# Reading an Interface: Nanobody Designs Against an HTH LuxR-Type Domain

The target is the HTH luxR-type domain-containing protein from unclassified Pedobacter. Every structure and every effect on binding described here comes from computation, not from an experiment. Residues are numbered sequentially along each chain shown.

Target sequence: MIYKSKFPLLIFKFNVQEILVLNLISEGLTNQQIGDKIFKSRRTIDGVRVMLLSKSGTKNTAALIAFGFRSGILV

Starting nanobody, the first current lead: EVQLVESGGGLVQAGGSLGLSCSASGLTSLIFDTGWYRQAPGKQREFVARIFNDGSTKYADTVKGRFTISRDNAKNTVYLQMNSLKPEDTAVYYCSSLTVLGRDYWGQGTLVTVSS

Modelled complex:
């Protein structure tokens, strides 16, 4: 099974930008660093992080990252 | 893994035009966005242009109106059309891709020299 074919099933819940931001969060980047990397303001990344927590049903970054690995979004 | 190869660099007179290509291979379906950076001798690398997954673009103020970034998804290639070139545009031009997994990939660079 190639990576791309599993990605659309998970994207139903998260969009492509949310998946990218989740990966960067798991690498330890701050919201400012993420914003600089993807050409978005820190406020935009703050909003994406909030949406990730809401969609995943998690309360904090540690739980969000654990969700990412358990669901197969993070590898 | 993504590999990027730039081409199209060369010598051109001021006022002229030049087209650069960035050809991607490997896991190209993961590419989120691709852009161009440049580095002149003794200067820091600077942003030139970027094309995003949704087709939107951004340009550095210094090139806006003169450079156009575009993409051909079937060929996995991103282009930079450079018009109204100035000696100040002389630099090594690098393409860079960011994947949805948060990984950056860079090409080796192509030299553009603009003579007065």
């Amino acid at each position: 099974m190639i990576y791309k074919s599993k990605f659309p099933l998970l994207i139903f819940k998260f969009n492509v930008q949310e998946i990218l931001v989740l990966n960067l969060i798991s690498e330890g980047l701050t919201n400012q660093q993420i914003g600089d990397k993807i050409f978005k303001s820190r406020r935009t990344i703050d909003g994406v992080r909030v949406m990730l927590l809401s969609k995943s049903g998690t309360k904090n970054t540690a739980a969000l990252i654990a969700f990412g690995f358990r669901s197969g979004i993070l590898v | 893994e993504v590999q990027l190869v730039e081409s199209g660099g060369g010598l051109v007179q001021a006022g002229g035009s030049l087209g650069l290509s960035c050809s991607a291979s490997g896991l190209t379906s993961l590419i989120f966005d691709t852009g161009w950076y440049r580095q002149a001798p003794g200067k820091q690398r600077e942003f030139v242009a970027r094309i995003f997954n949704d087709g939107s673009t951004k340009y550095a103020d210094t090139v806006k109106g003169r450079f156009t970034i575009s993409r051909d998804n079937a060929k996995n290639t991103v282009y930079l059309q450079m018009n109204s070139l100035k000696p100040e545009d002389t630099a090594v031009y690098y393409c860079s891709s960011l994947t949805v997994l948060g990984r950056d990939y860079w090409g080796q660079g192509t030299l553009v020299t603009v003579s007065s």

## 1. Threonine 99 to serine, valine 100 to glycine

Both substitutions sit in CDR3. In the current lead, Thr99 only grazes the target's Leu20, while the backbone of Val100 hydrogen-bonds to the target's Asn23. What happens when both side chains are trimmed?

Result: Predicted affinity is much lower, and the lead stays as it is. The model no longer finds a reliable placement, so there are no new contacts to read. Glycine has no side chain and makes a loop more flexible, which may loosen CDR3 here.

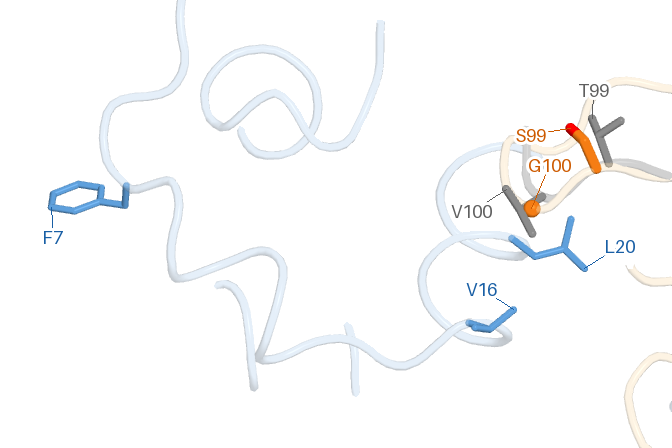
Close-up of valine 100 to glycine and threonine 99 to serine, with the old side chains in gray, the new ones in orange, and the target's Phe7, Val16 and Leu20 in blue. Here and below, any dashes link polar atoms that lie close in one sampled model; the discussion ignores those that don't recur across predictions.

## 2. Leucine 30 to glutamine, phenylalanine 32 to tyrosine

These are CDR1 positions. Leu30 has no steady target contact; Phe32 packs against the target's Val16, Gln17 and Leu20. Does a more polar CDR1 suit this surface?

Result: The pair is computed to be neutral, and the lead is kept. Tyr32 holds all three contacts, adds Ile38 and hydrogen-bonds to Gln17, while Gln30 just reaches Val16. Elsewhere, the Val100 backbone bond to Asn23 disappears. Tyrosine keeps the aromatic ring, which probably explains why the packing survives.

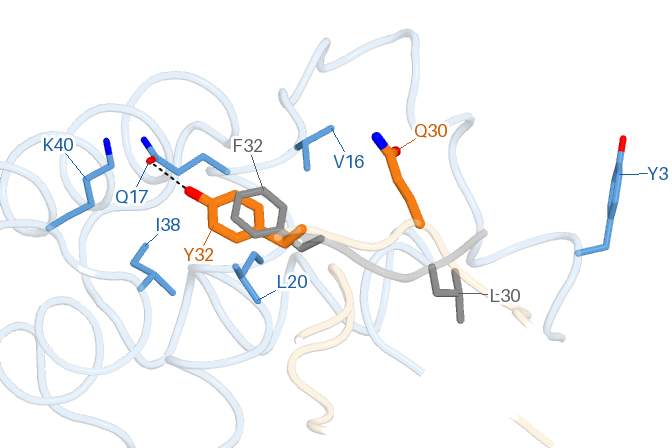
Close-up of phenylalanine 32 to tyrosine and leucine 30 to glutamine, with the target's Val16, Gln17, Leu20 and Ile38 among the residues drawn.

## 3. Phenylalanine 52 to arginine, leucine 98 to glutamate, leucine 101 to phenylalanine

Phe52, in CDR2, packs on the target's Phe39. In CDR3, Leu98 packs on Leu20 and Lys37, and Leu101 on Asn23. Can two of these hydrophobic positions take a charge while the third takes a larger ring?

Result: The trio is computed to be strongly unfavorable, so the lead does not change. No dependable pose emerges. Charged side chains facing Phe39 and Leu20 are a likely part of the problem, though the three effects cannot be separated.

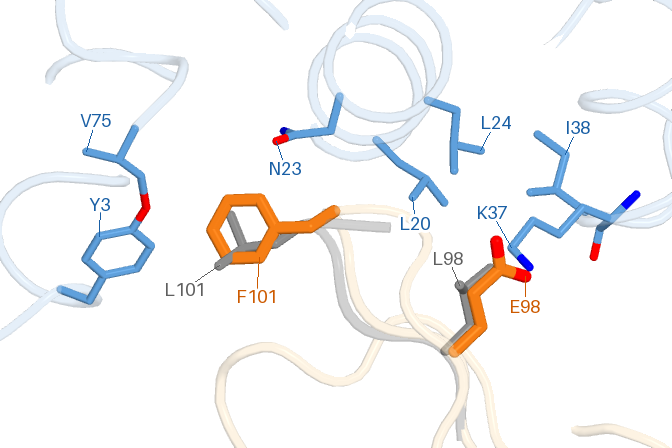
Close-up of leucine 101 to phenylalanine and leucine 98 to glutamate, laid onto the earlier design's pose, with the target's Leu20, Asn23, Lys37 and Ile38 among the residues drawn.

## 4. Valine 100 to tyrosine, glycine 102 to glutamine, aspartate 104 to tyrosine

All three substitutions fall in CDR3. Val100 offers its backbone bond to Asn23, Gly102 lightly meets Leu20, Asn23, Leu24 and Lys37, and Asp104 forms a salt bridge with the target's Lys37. Is there room for larger side chains?

Result: Much lower predicted affinity, and the lead stands. The model cannot settle the design on the target. Crowding is a plausible reason, since each new side chain is bigger than the one it replaces.

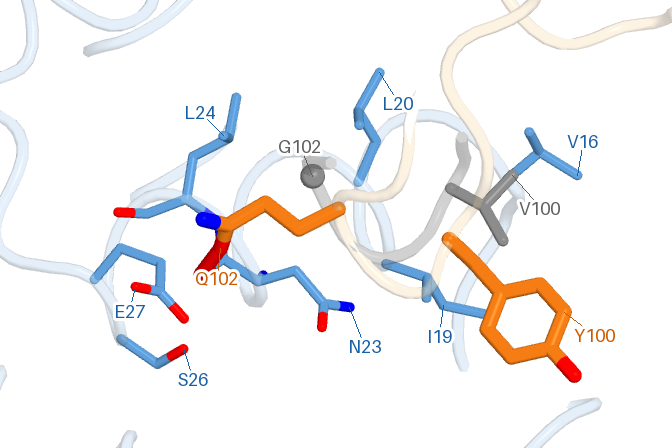
Close-up of glycine 102 to glutamine and valine 100 to tyrosine, with the target's Val16, Leu20, Asn23 and Leu24 among the residues drawn.

## 5. Serine 29 to glutamate, aspartate 33 to tyrosine

Neither of these CDR1 residues has a steady contact with the target. What might a negative charge at 29 and an aromatic ring at 33 bring?

Result: Predicted affinity is higher, and this design becomes the current lead. Tyr33 hydrogen-bonds to the backbone of Lys37 and packs on Ile38 and Phe39; Glu29 still touches nothing. The pose shifts: Phe32 gains Ile38, but Phe47 and Lys58 leave Phe39, and the Val100 bond to Asn23 is lost. Tyr33 is the likelier contributor, as its ring suits a hydrophobic patch.

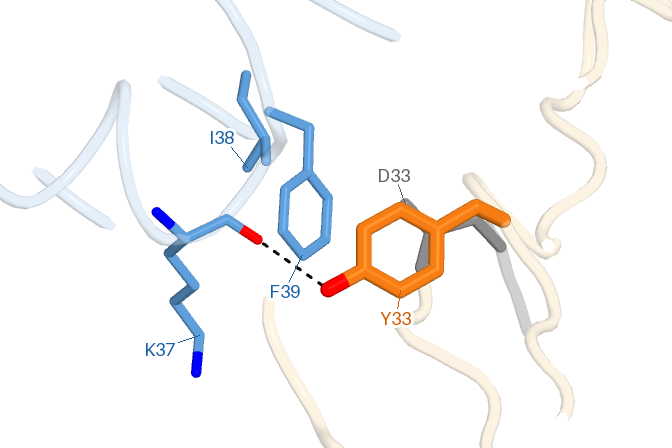
Close-up of aspartate 33 to tyrosine, with the target's Lys37, Ile38 and Phe39.

## 6. Arginine 50 to glutamate, glycine 102 to serine, aspartate 104 to lysine

In the new lead, Arg50 of CDR2 packs on Phe39, Gly102 skims Leu20, Leu24 and Lys37, and Asp104 keeps its salt bridge with Lys37. What if the charges at 50 and 104 are reversed?

Result: This set is computed to be highly unfavorable, and the lead is retained. No trustworthy pose appears. Lys104 would put a positive charge near the target's positive Lys37, so repulsion probably contributes.

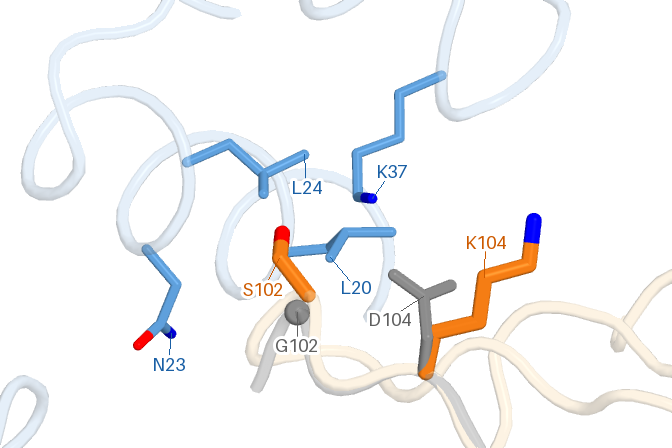
Close-up of glycine 102 to serine and aspartate 104 to lysine, laid onto the earlier design's pose, with the target's Leu20, Asn23, Leu24 and Lys37.

## 7. Phenylalanine 52 to tryptophan, asparagine 53 to leucine

Both positions are in CDR2. Phe52 packs on Phe39, and Asn53 just meets Val16. Do larger, more hydrophobic side chains improve this edge?

Result: Predicted affinity is lower, so the lead remains. Yet Trp52 still packs on Phe39 and adds a hydrogen bond to the backbone of Ile38, Leu53 packs on Val16, and Leu98 gains Ile38. The contacts do not explain the drop.

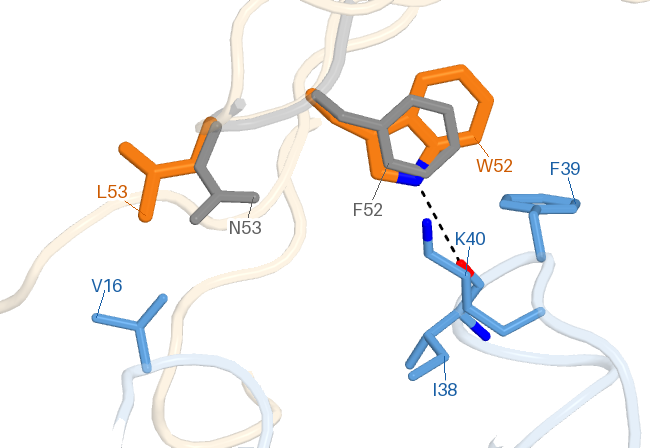
Close-up of phenylalanine 52 to tryptophan and asparagine 53 to leucine, with the target's Val16, Ile38, Phe39 and Lys40.

## 8. Threonine 28 to serine, phenylalanine 52 to asparagine

Thr28, in CDR1, has no steady target contact; Phe52 packs on Phe39. How much does the ring at 52 matter?

Result: The change is computed to be unfavorable, and the lead holds. Asn52 lies only loosely near Ile38 and Lys40, although Phe47 regains Phe39. Ser28 touches nothing. A small polar side chain is a poor substitute for an aromatic one beside Phe39, which probably accounts for much of the loss.

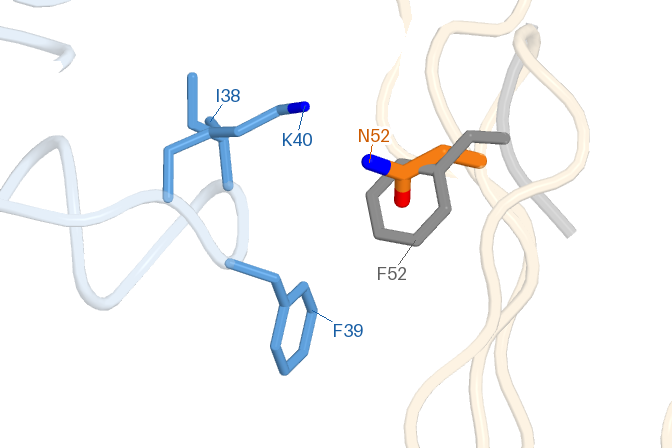
Close-up of phenylalanine 52 to asparagine, with the target's Ile38, Phe39 and Lys40.

## 9. Leucine 101 to isoleucine, aspartate 104 to methionine

In CDR3, Leu101 packs on Asn23 and Asp104 is salt-bridged to Lys37. Can the design do without that charge pair?

Result: Predicted affinity is practically unchanged, and the lead is not replaced. Ile101 still packs on Asn23, while Met104 has no steady contact. Asn53 now packs on Val16, Leu98 reaches Ile38, and the Val100 backbone bonds to Asn23 again. These gains may offset the missing salt bridge.

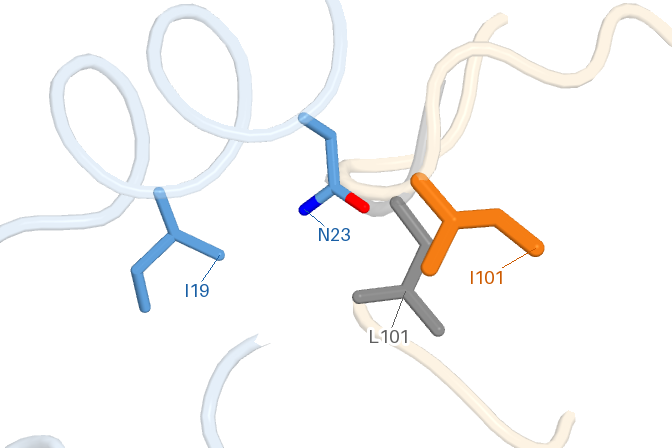
Close-up of leucine 101 to isoleucine, with the target's Ile19 and Asn23.

## 10. Phenylalanine 52 to asparagine, leucine 98 to asparagine

Phe52 packs on Phe39, and Leu98 now packs on Leu20. What follows when both become small and polar?

Result: Predicted affinity is much lower, and the lead carries on. The model yields no credible pose. Asparagine is a weak partner for hydrophobic Phe39 and Leu20, so losing both anchors together is a reasonable explanation.

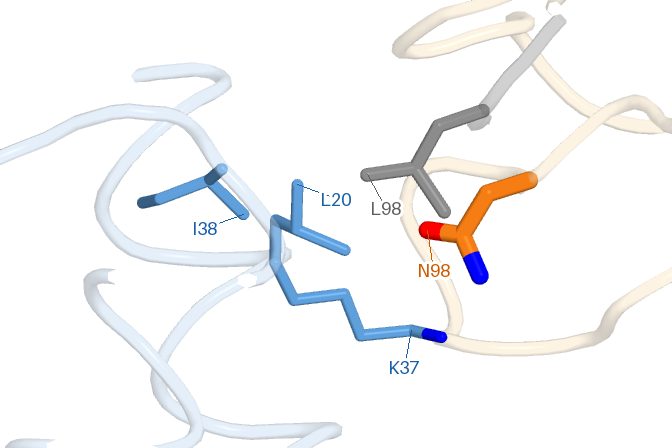
Close-up of leucine 98 to asparagine, with the target's Leu20, Lys37 and Ile38.

## 11. Glycine 26 to lysine, leucine 27 to isoleucine, valine 100 to tryptophan

Gly26 and Leu27, in CDR1, have no steady contacts. Val100 packs on Val16, and its backbone hydrogen-bonds to that of Leu20. Does a large ring at 100 fit?

Result: The trio is computed to be unfavorable, leaving the lead in place. Trp100 packs on Ile19 instead, and positions 26 and 27 stay idle. Leu30 gains Val16, and Phe32 and Phe52 gain Lys40, but Tyr33 loses its bond to the Lys37 backbone. The bulk of tryptophan may be what disturbs the arrangement.

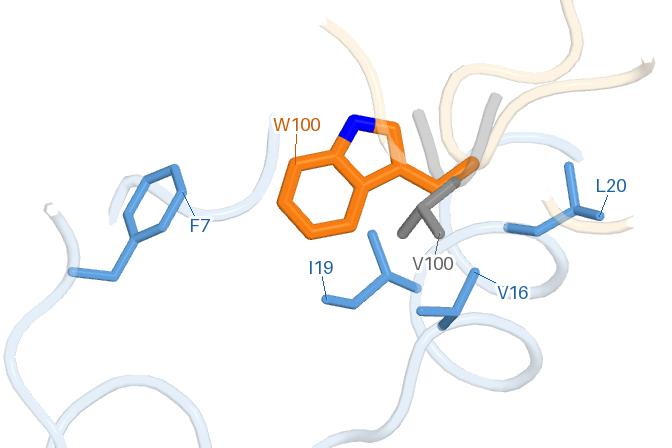
Close-up of valine 100 to tryptophan, with the target's Phe7, Val16, Ile19 and Leu20.

## 12. Phenylalanine 32 to valine, glycine 102 to phenylalanine, aspartate 104 to tryptophan

Phe32 packs on Gln17, Leu20 and Ile38; Gly102 makes light contact with Leu20, Leu24 and Lys37; Asp104 holds its salt bridge with Lys37. Can bulk move from CDR1 to CDR3?

Result: Predicted affinity falls sharply, and the lead is unchanged. No reliable pose is found. Phe102 may be too large for a spot where glycine already sits close to the target, but the trio hides each separate effect.

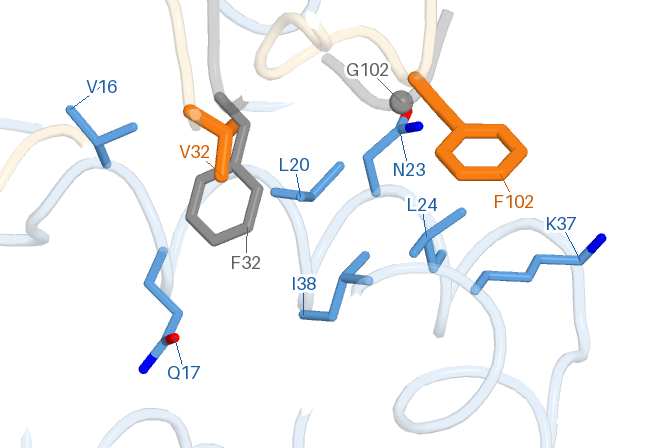
Close-up of phenylalanine 32 to valine and glycine 102 to phenylalanine, with the target's Gln17, Leu20, Leu24 and Ile38 among the residues drawn.

## 13. Leucine 98 to phenylalanine, aspartate 104 to glutamate

Leu98 packs on Leu20, and Asp104 pairs with Lys37. Is a bigger hydrophobic side chain, with a longer acid nearby, an improvement?

Result: The pair is computed to be unfavorable; the lead persists. Phe98 packs on Leu20, Lys37 and Ile38, but Glu104 has no steady contact. Losing the salt bridge might seem to be the cause, yet methionine 104 loses it too without a clear penalty, so the drop stays unexplained.

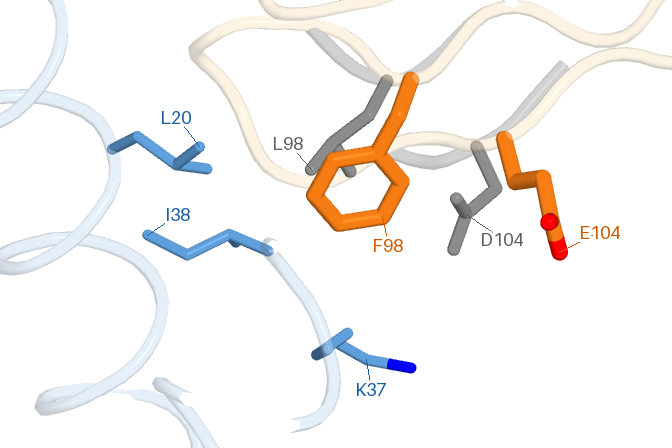
Close-up of leucine 98 to phenylalanine and aspartate 104 to glutamate, with the target's Leu20, Lys37 and Ile38.

## 14. Phenylalanine 32 to isoleucine, valine 100 to isoleucine, leucine 101 to methionine

Phe32 packs on Gln17, Leu20 and Ile38, Val100 on Val16 with its backbone bond to Leu20, and Leu101 on Asn23. Are these hydrophobic residues interchangeable with others?

Result: Predicted affinity is about level, and the lead stays. Ile32 keeps only Leu20. Ile100 packs on Val16, Ile19 and Leu20, with a backbone bond to Asn23; Met101 moves to Val75, and Leu30 gains Val16. Keeping all three side chains hydrophobic probably helps the trade balance out.

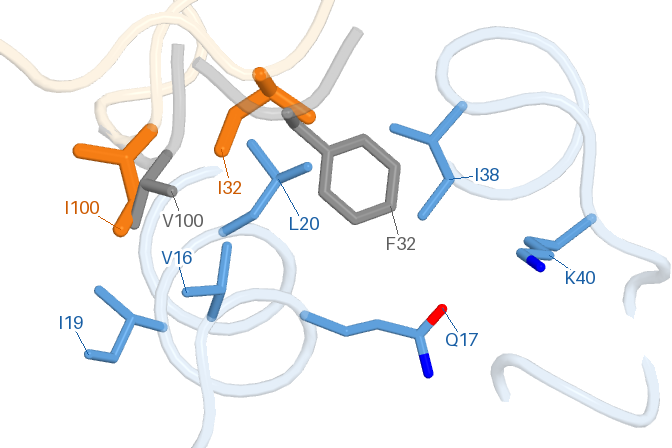
Close-up of valine 100 to isoleucine and phenylalanine 32 to isoleucine, with the target's Val16, Ile19, Leu20 and Ile38 among the residues drawn.

## 15. Threonine 28 to tyrosine, arginine 50 to tryptophan

Thr28 is idle, and Arg50 packs on Phe39. Would an aromatic side chain at 50 serve Phe39 better?

Result: The pair is computed to be strongly unfavorable, and the lead survives. Trp50 does pack on Ile38 and Phe39, and Tyr28 touches nothing. However, the pose shifts: Lys58 gains Phe39 while Tyr33 and Phe52 both lose it. Trp50 may be bulky enough to displace them.

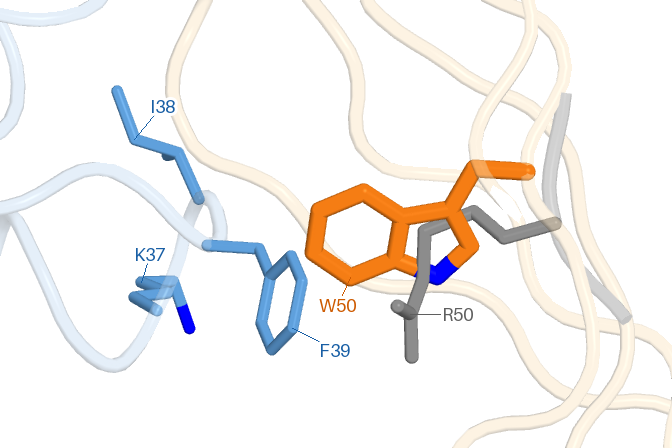
Close-up of arginine 50 to tryptophan, with the target's Lys37, Ile38 and Phe39.

## 16. Arginine 50 to tyrosine, leucine 101 to glutamine

Arg50 packs on Phe39 and Leu101 on Asn23. Does a smaller ring work at 50, alongside a polar side chain at 101?

Result: Lower predicted affinity, with no change of lead. Tyr50 still packs on Phe39, whereas Gln101 only skirts Leu20 and Asn23. That weaker contact may contribute, but the two effects are not separated.

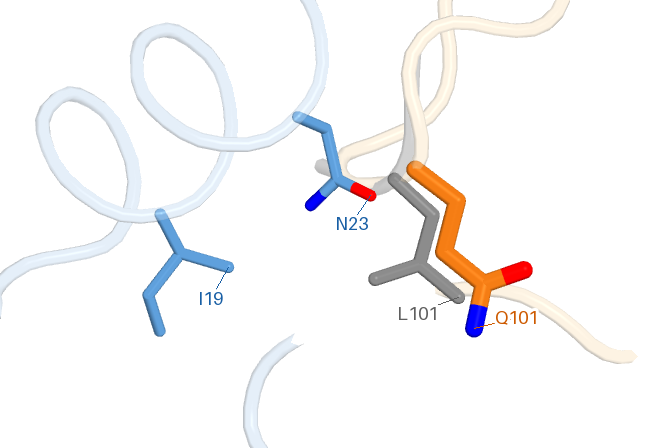
Close-up of leucine 101 to glutamine, with the target's Ile19 and Asn23.

## 17. Threonine 28 to valine, asparagine 53 to isoleucine

Thr28 has no steady contact, and Asn53 slightly touches Val16. Does a branched hydrophobic side chain at 53 help?

Result: The pair is computed to be unfavorable, so the lead continues. Ile53 packs on Val16 and the Val100 backbone bonds to Asn23, but Phe32 loses Ile38. Val28 remains idle. The contacts give no clear reason for the decline.

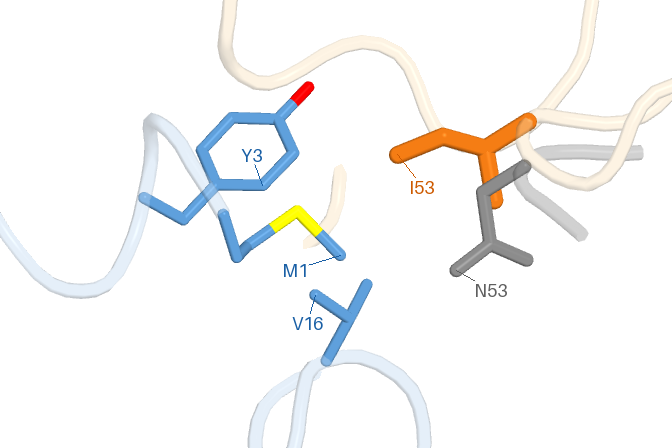
Close-up of asparagine 53 to isoleucine, with the target's Met1, Tyr3 and Val16.

## 18. Asparagine 53 to tyrosine, lysine 58 to asparagine, glycine 102 to alanine

Asn53 barely meets Val16, Lys58 has no steady contact, and Gly102 lies lightly against Leu20, Leu24 and Lys37. What do a ring at 53 and one extra methyl group at 102 do?

Result: Predicted affinity is higher, and this design takes over as the current lead. Tyr53 packs on Val16, Ala102 packs on Leu24, and the Val100 backbone bonds to Asn23; Asn58 touches nothing. Alanine's small hydrophobic side chain plausibly suits Leu24, though the credit cannot be divided.

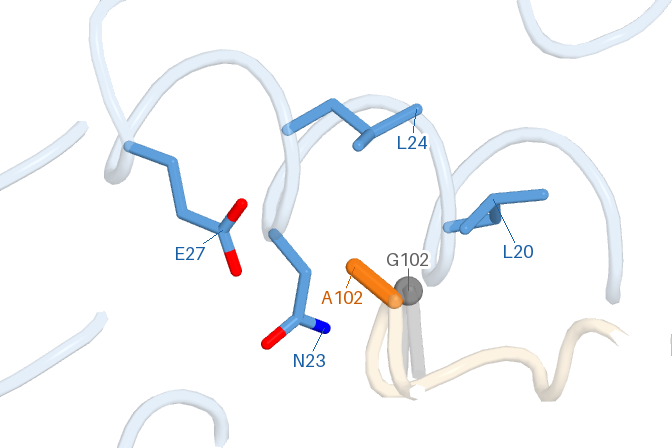
Close-up of glycine 102 to alanine, with the target's Leu20, Asn23, Leu24 and Glu27.

## 19. Glutamate 29 to serine, valine 100 to isoleucine

Glu29 has no steady contact. Val100 packs on Val16 and Ile19, with its backbone bonded to Asn23. What happens if 29 returns to its original serine and 100 grows slightly?

Result: The pair is computed to be favorable, and it becomes the current lead. Ile100 packs on Ile19 and keeps the backbone bond to Asn23, but no longer packs on Val16; Ser29 touches nothing. The listed contacts do not account for the gain.

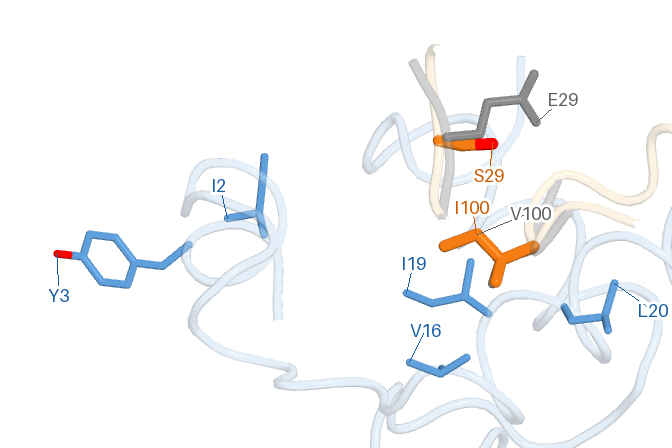
Close-up of valine 100 to isoleucine and glutamate 29 to serine, with the target's Val16, Ile19 and Leu20 among the residues drawn.

## The final design

The last lead is the best overall, with predicted affinity far higher than the starting design's. It carries tyrosine 33, tyrosine 53, asparagine 58, isoleucine 100 and alanine 102.

Final sequence: EVQLVESGGGLVQAGGSLGLSCSASGLTSLIFYTGWYRQAPGKQREFVARIFYDGSTNYADTVKGRFTISRDNAKNTVYLQMNSLKPEDTAVYYCSSLTILARDYWGQGTLVTVSS

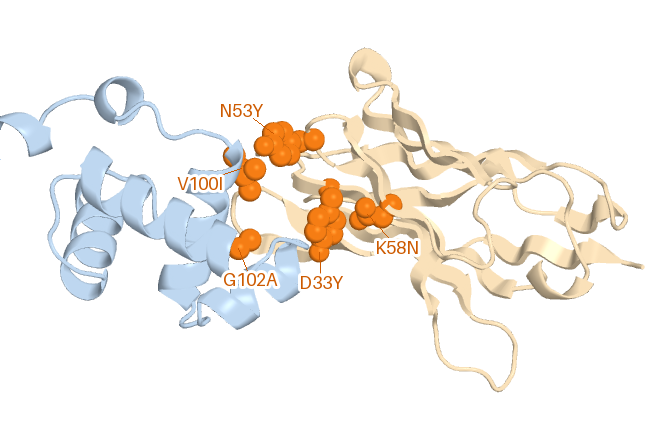
The whole final complex, with the target in pale blue, the binder in pale orange, and the side chains that differ from the start as orange spheres.

## What this target wants from a binder

The predictions favor a mostly hydrophobic binding face with a few well-placed polar contacts. Around the target's Phe39, they favor Tyr33, Arg50 and Phe52 on the binder. Tyr33 also bonds to the Lys37 backbone. Every replacement tried at 50 or 52 scores worse, even those that keep touching Phe39, although each comes with another substitution.

Along the target's helical residues Val16, Leu20 and Ile38, position 32 needs a hydrophobic side chain but seems flexible: tyrosine and isoleucine both appear in neutral designs. At 53, tyrosine appears in an improved design, while leucine and isoleucine appear in weaker ones despite also packing on Val16. Contact alone is therefore not a sufficient guide.

In CDR3, leucine is the favored choice at 98; glutamate, asparagine and phenylalanine all appear in weaker designs. Position 100 favors valine or isoleucine over glycine, tyrosine or tryptophan. Position 101 tolerates isoleucine and methionine, and position 102 seems to want something very small, with alanine the best seen. Asp104 is a sensible match for the target's Lys37, but the neutral result with methionine leaves open how much the salt bridge is worth.

What to avoid, then, is charge or small polar groups facing Leu20 and Phe39, a positive charge beside Lys37, and bulk at 100 or 102. Most of these lessons rest on combined substitutions, so they are best treated as leads for testing one at a time.